Variants of a minibinder against an (S)-ureidoglycine aminohydrolase cupin protein

The target is an (S)-ureidoglycine aminohydrolase cupin domain-containing protein from Gammaproteobacteria.

Target sequence: MSRLNTVVQHPADAPEEGYINPAILLAGNPLLQKWAPDCIADDKIKVGVMGGEPGTNRSIKDGVFEFCYLIEGGIELTEDGCEPKLYHAGDTFYMEPGYKGQWRTIETYKKVYVCVYGLDNPQ

Starting binder: MSEEERQRIIEERLAEVQANGEEAGRLIEAIKEKLGVSNLLEALTPEQEREVAASGDPEARRLLAELEAANARQAEIAAEIEKYQQ

Predicted complex (target, then binder):
């Protein structure tokens, strides 16, 4: 079986749709779309595509690394205590384990993400 | 209010958001386990909420009530943070 996998940025199958978890919601009530991720190394690594409508949510990376490529839309990421950063389609960024901030979707987005779980947060 | 006081309050409320969110996450997981379901998004679907609400299992209904309370607290905290971040 091949170990080379293609990430399809615009999957043809229907995503799971649902509203954001209220427990992390700071503003709005964004509808999310998520396609089934590739789960690798006993779910220690996930690679997938998801998107969301405008709204703001808490974003905490507890023992998690997340790399993102923004396919569509615009977002503003604000780490706690820091100035906000704007990202648009074509941009890449990542959050390290221990990151605490907020994710504000300005324009309906779609992203490719890679998450690595089970990491230590820095002291 | 000074900028330092505003920031301290925001940090305190963000810590409350995190703690409340962790509790809500545990409740959601427990509910999904009771239902025997697994879905991609973290939140319960409306169908899952209706299934739990109609359940004959008192523990499942209690978990849902606790989750609803956590979500209400989250909305209150979020509104307060927004006022201080203007």

All structures and binding outcomes here are computed predictions, not measurements.

Trial 1 makes N39->G and E42->R in the binder's loop, and ranks lower than the starting design, our initial reference. N39 hydrogen bonds to target E16 and E42 to target N21. The variant cannot be placed reliably, so losing those bonds is only a possible explanation.

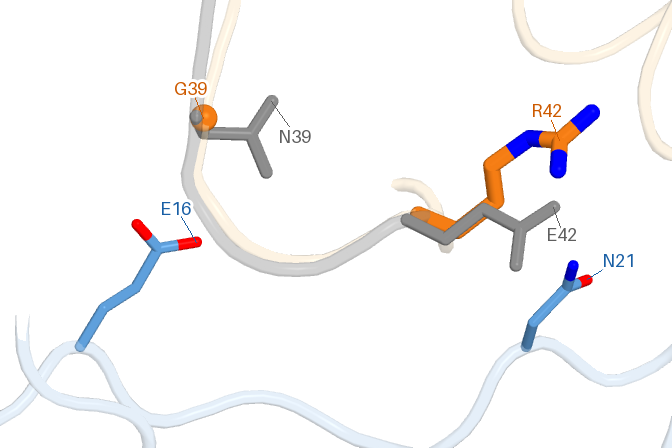
N39->G and E42->R near target E16 and N21, with old side chains gray, new ones orange and target residues blue. Each close-up shows one of several predicted models, with close polar atoms joined by dashes; only those that persist from model to model count as bonds in the text.

Trial 2, L41->D in the same loop, is a large predicted loss. The leucine lies against target strand residues E16, E17, G18, L32 and K34, and its backbone bonds to E16. The variant has no dependable placement, suggesting that this arrangement of the loop relies on leucine's nonpolar packing.

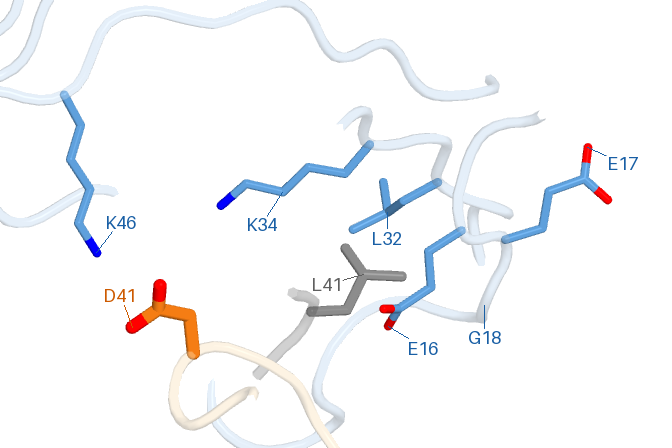
L41->D laid onto the earlier pose, with target E16, G18, L32 and K34.

Trial 3 pairs Q18->D in helix 1 with E42->F, and comes out far ahead in the prediction, becoming the reference. Position 18 trades a hydrogen bond to target K100 for a salt bridge with target R58 and contact with I60, despite the nearby negative charge of target D80. F42 gives up the bond to target N21 and only grazes it. The salt bridge is a plausible source of the gain, though neither mutation is tested alone.

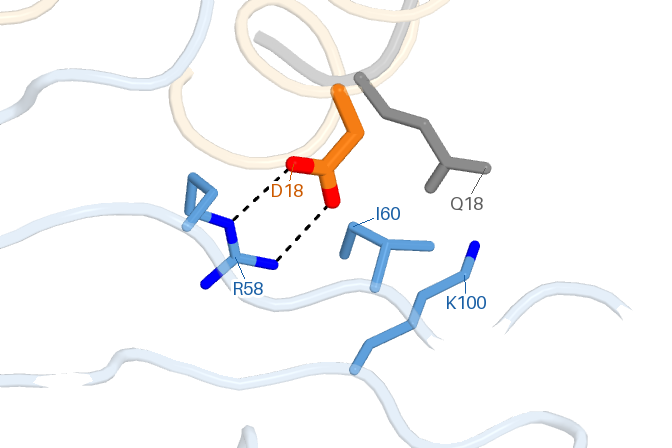
Q18->D with target R58, I60 and K100.

Trial 4 combines D18->E, L41->V and N71->V, and ranks far lower. The longer glutamate pairs with target K100 instead of R58, while the shorter V41 loses leucine's strand packing and scarcely reaches target K34. In helix 3, V71 still meets target P22, so the other two mutations look more suspect.

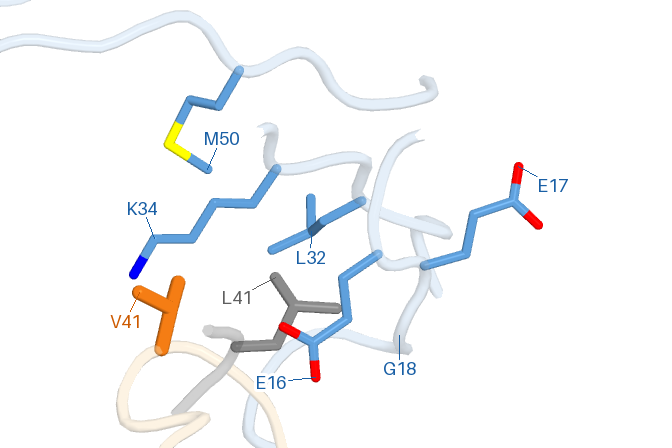
L41->V with target E16, L32, K34 and M50.

Trial 5, with A24->Y, L41->W and Q74->V, is predicted to bind much more weakly. Y24 in helix 1 gains contact with target N21 through A23, but V74 in helix 3 cannot keep glutamine's hydrogen bond to the backbone of target L25. Bulky W41 moves toward target M50, F42 takes its place on the strand, and L40 loses its hold on target E16.

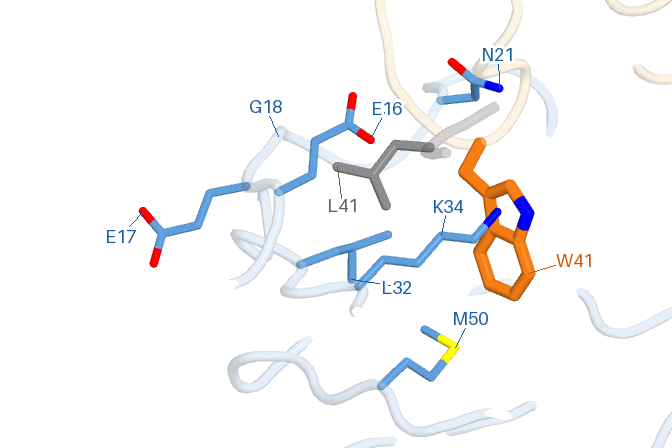
L41->W with target E16, N21, K34 and M50.

Trial 6 tries V17->Y and L41->H, and the prediction is essentially unchanged, so the reference stays. In helix 1, Y17 keeps valine's contacts with target L26 and R58 and adds bonds to the target backbone at A23 and L25. The binder shifts, with H41 leaving target E16 to bond with N21 and K34. Gains and losses may be cancelling.

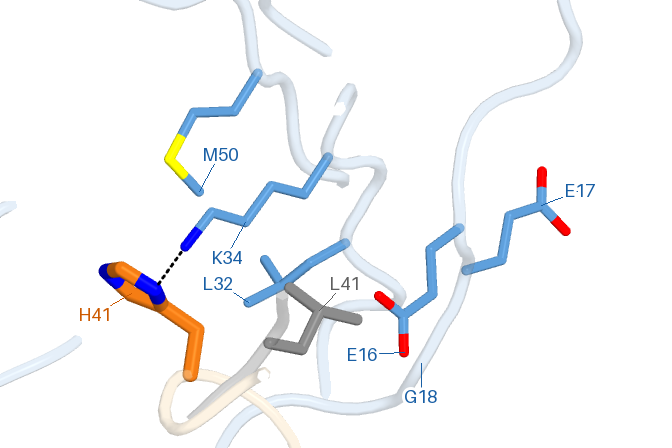
L41->H with target E16, L32, K34 and M50.

Trial 7, L41->P with A43->Q, is computed to be unfavorable. Q43 gains hydrogen bonds to target Y19, I20 and N29. Proline, however, has no backbone NH to donate, and binder positions 39 to 41 all lose their bonds to target E16, which may outweigh the additions.

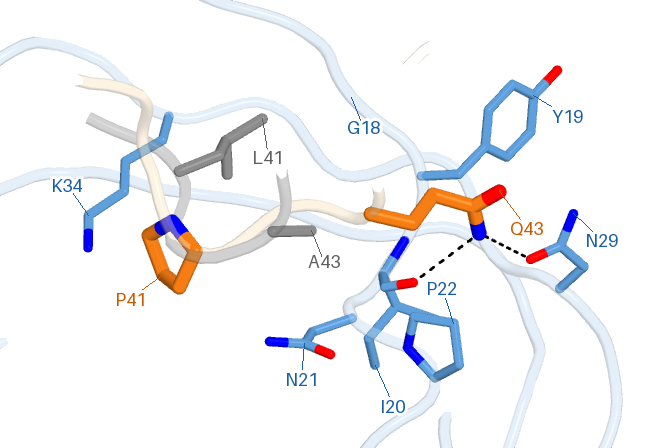
L41->P and A43->Q with target Y19, I20, N21 and N29.

Trial 8 introduces D18->L and A78->E, and falls far behind in the prediction. Leucine cannot form a salt bridge with target R58, and glutamate puts a charge where helix 3 meets the nonpolar target L26. Either could hurt, but the modelled complex is too uncertain to tell.

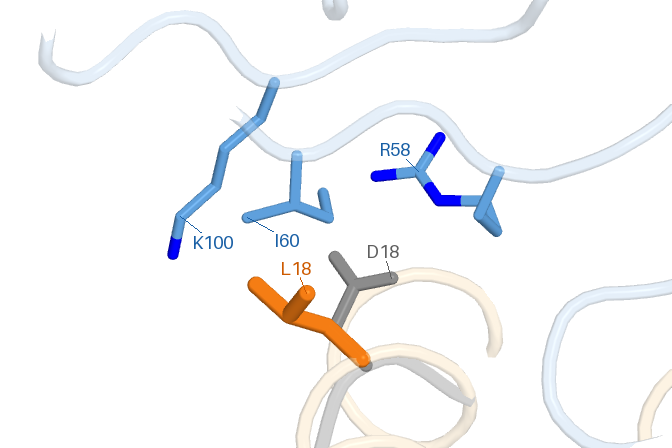
D18->L laid onto the earlier pose, with target R58, I60 and K100.

Trial 9 makes L40->D, L41->D and A43->E, and ranks lower. Both leucines' packing is lost, and D40 sits near the like-charged target E16. E43 gains a backbone bond with target Y19, apparently too little to compensate.

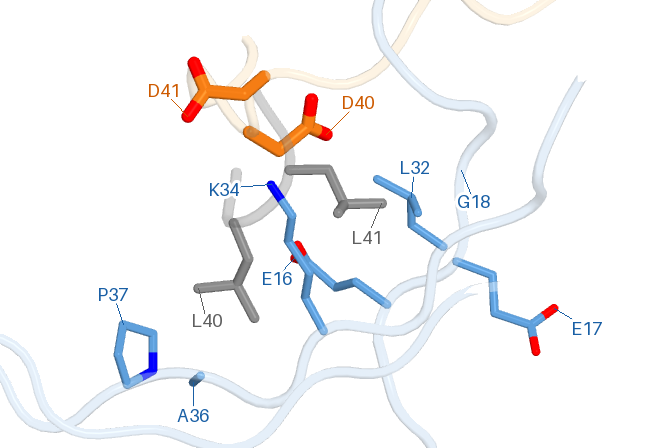
L40->D and L41->D with target E16, L32, K34 and A36.

Trial 10 brings together D18->E, N39->R and Q74->L, for a large predicted loss. The replaced side chains make polar contacts with target R58, E16 and the L25 backbone, respectively. No trustworthy pose emerges, although both variants carrying E18 fare badly, hinting that the acid's length matters.

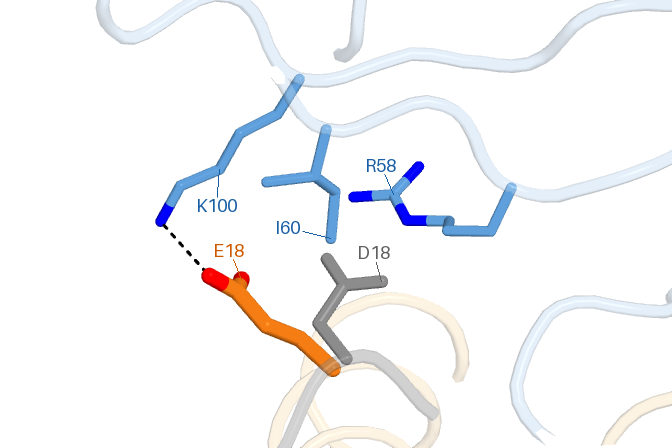
D18->E with target R58, I60 and K100.

Trial 11, with N39->T, L40->G and Q74->Y, is computed to be strongly unfavorable. Y74 keeps a bond to the backbone of target L25 and adds packing on P22. T39 and G40 make no lasting contact, and L41 also lets go of target E16, so a loosened loop is a likely cause.

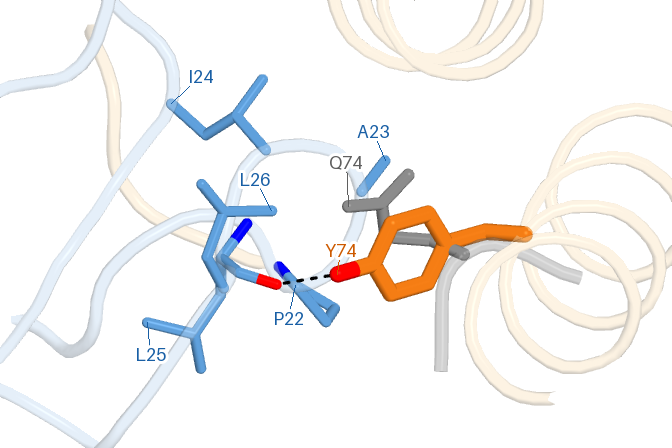
Q74->Y with target P22 through L26.

Trial 12 tests D18->Y alone, and it ranks far lower. A large neutral ring replaces the short acid that pairs with target R58. The variant's placement is unresolved, but this single mutation supports the idea that aspartate suits the site.

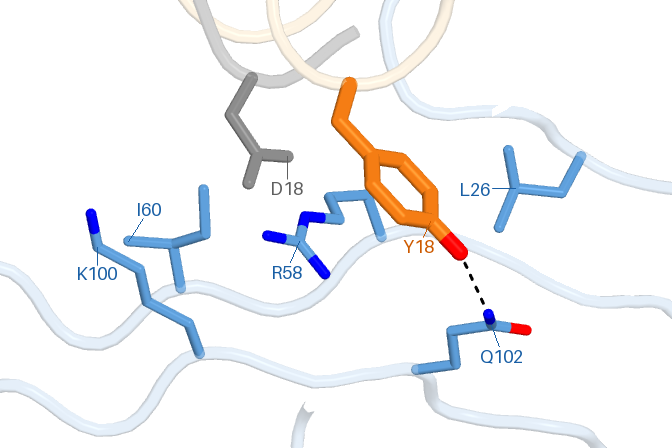
D18->Y with target R58, I60, K100 and Q102.

Trial 13 tests V17->F alone, and it is predicted to bind more tightly, making it the reference. Where valine reaches target L26 and R58, the ring also covers target loop residues A23, I24 and L25, probably burying more nonpolar surface. The binder shifts as well: L40 leaves target E16 and K34, and the backbones of L40 and L41 now bond to target N21.

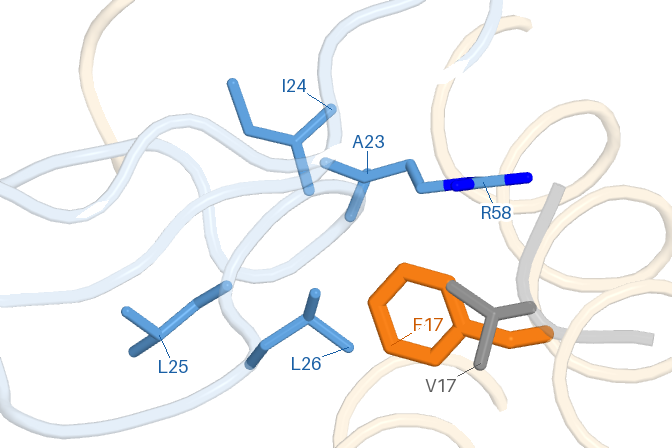
V17->F with target A23 through L26 and R58.

Trial 14 combines L14->M, I28->D and L41->D, for a predicted gain that is carried forward as the reference. In helix 1, M14 adds target L26 to its contact with R58, and D28 hydrogen bonds to target N21, which isoleucine only brushes. D41 keeps the backbone bond to target N21 and exchanges packing on L32 and M50 for a salt bridge with target K34. This same mutation is costly in trial 2, so the shifted loop may now accommodate an acid, though its own contribution is not isolated.

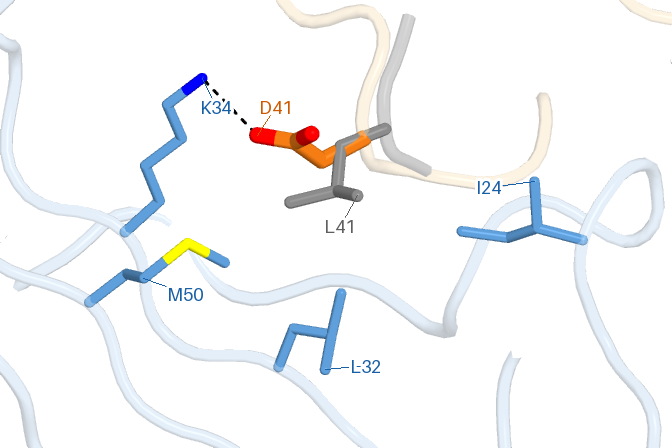
L41->D with target I24, L32, K34 and M50.

Trial 15, F17->Y with D18->N, comes out behind in the prediction. Tyrosine adds hydrogen bonds to the target backbone from A23 to L25. Neutral N18 reduces the salt bridge with target R58 to a hydrogen bond and loses target I60, which may cost more than tyrosine supplies.

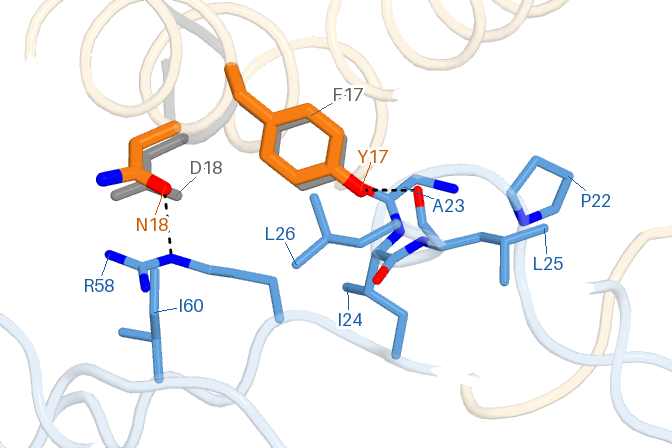
F17->Y and D18->N with target A23 through L26, R58 and I60.

Trial 16, L40->G, ranks about level and is not kept. In the current pose, position 40 holds target N21 through its backbone, which glycine can also do. The leucine side chain seems dispensable here.

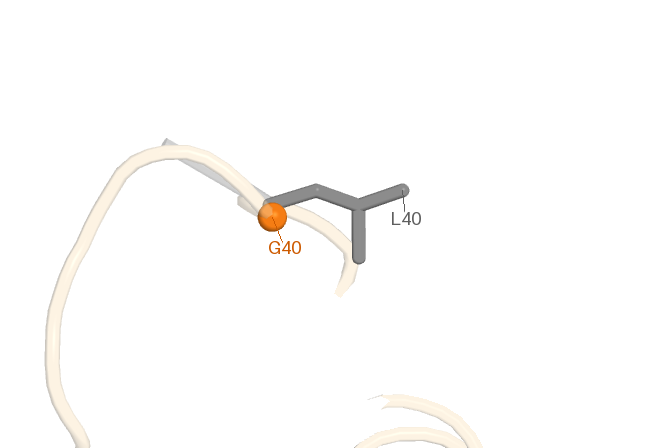
L40->G, with no target residue close enough to be drawn.

Trial 17 makes M14->W, D18->Y and D41->H, and is predicted to bind far more weakly. W14 adds contact with target Q102, but Y18 hardly meets target I60 and H41 rests against target M50. The salt bridges to target R58 and K34 both disappear, and trial 12 suggests that Y18 could explain much of the drop.

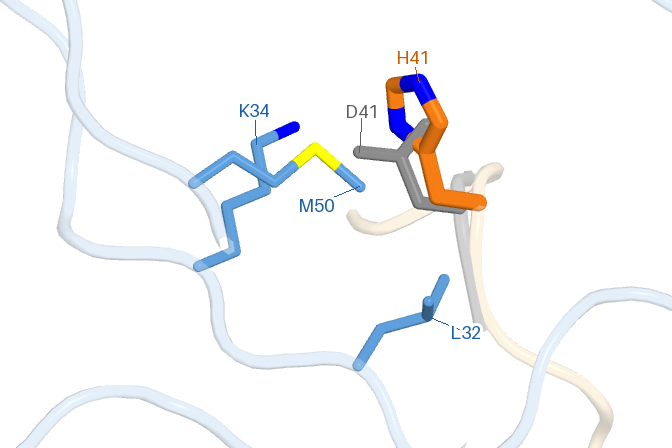
D41->H with target L32, K34 and M50.

Trial 18, G25->M with E47->D, leaves the prediction about the same, and the reference stands. M25 in helix 1 gains contact with target N21 to no evident benefit. Position 47 in helix 2 has no persistent target contact with either acid.

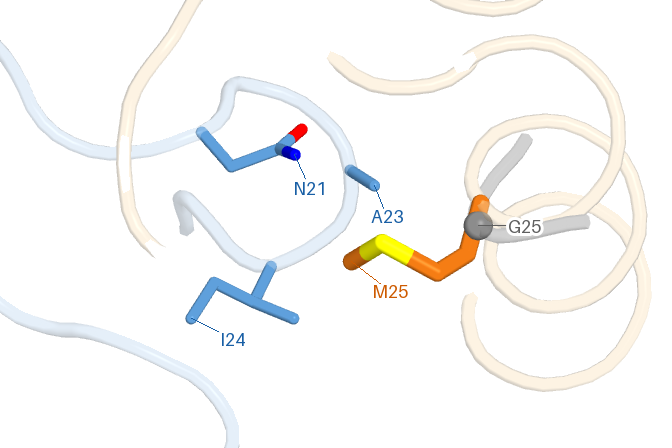
G25->M with target N21, A23 and I24.

The best design overall comes from trial 14 and ranks far higher than the start, with a confidently predicted interface. It carries L14->M, V17->F, Q18->D, I28->D, L41->D and E42->F.

Final binder: MSEEERQRIIEERMAEFDANGEEAGRLDEAIKEKLGVSNLDFALTPEQEREVAASGDPEARRLLAELEAANARQAEIAAEIEKYQQ

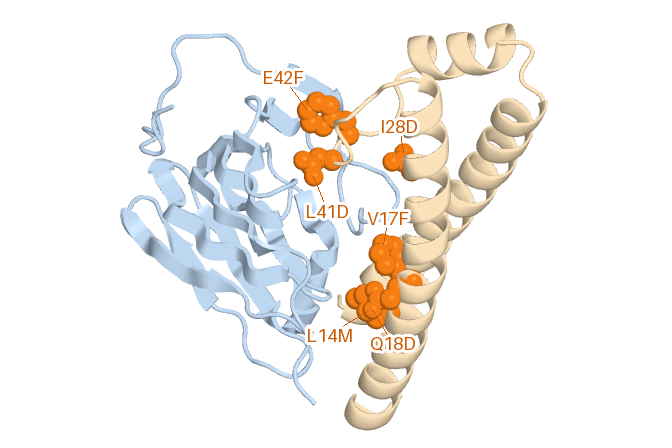
The whole final complex, with the target pale blue, the binder pale orange and side chains that differ from the start as orange spheres.

The predictions favor a binder whose helix 1 offers a short acid at 18 to target R58 and an aromatic ring at 17 to the target loop around I24 to L26. Methionine at 14 and a hydrogen bond acceptor at 28 fit alongside, although their support comes only from a combined trial.

In the binder's loop, the favored arrangement has backbone bonds to target Y19 and N21, N39 bonded to target E16, and F42 covering the target strands around E16 to G18, L32 and K34. Position 41 appears to depend on the pose: leucine suits it while it covers that patch itself, and aspartate fits once the loop shifts and it can pair with target K34. In helix 3, N71 and the small A78 rest on target P22 and L26, while Q74 bonds to the target backbone.

The predictions argue against a longer, neutral or bulky replacement for D18, and against stripping away loop contacts without compensation. Extra contacts elsewhere do not rescue any variant that gives up D18.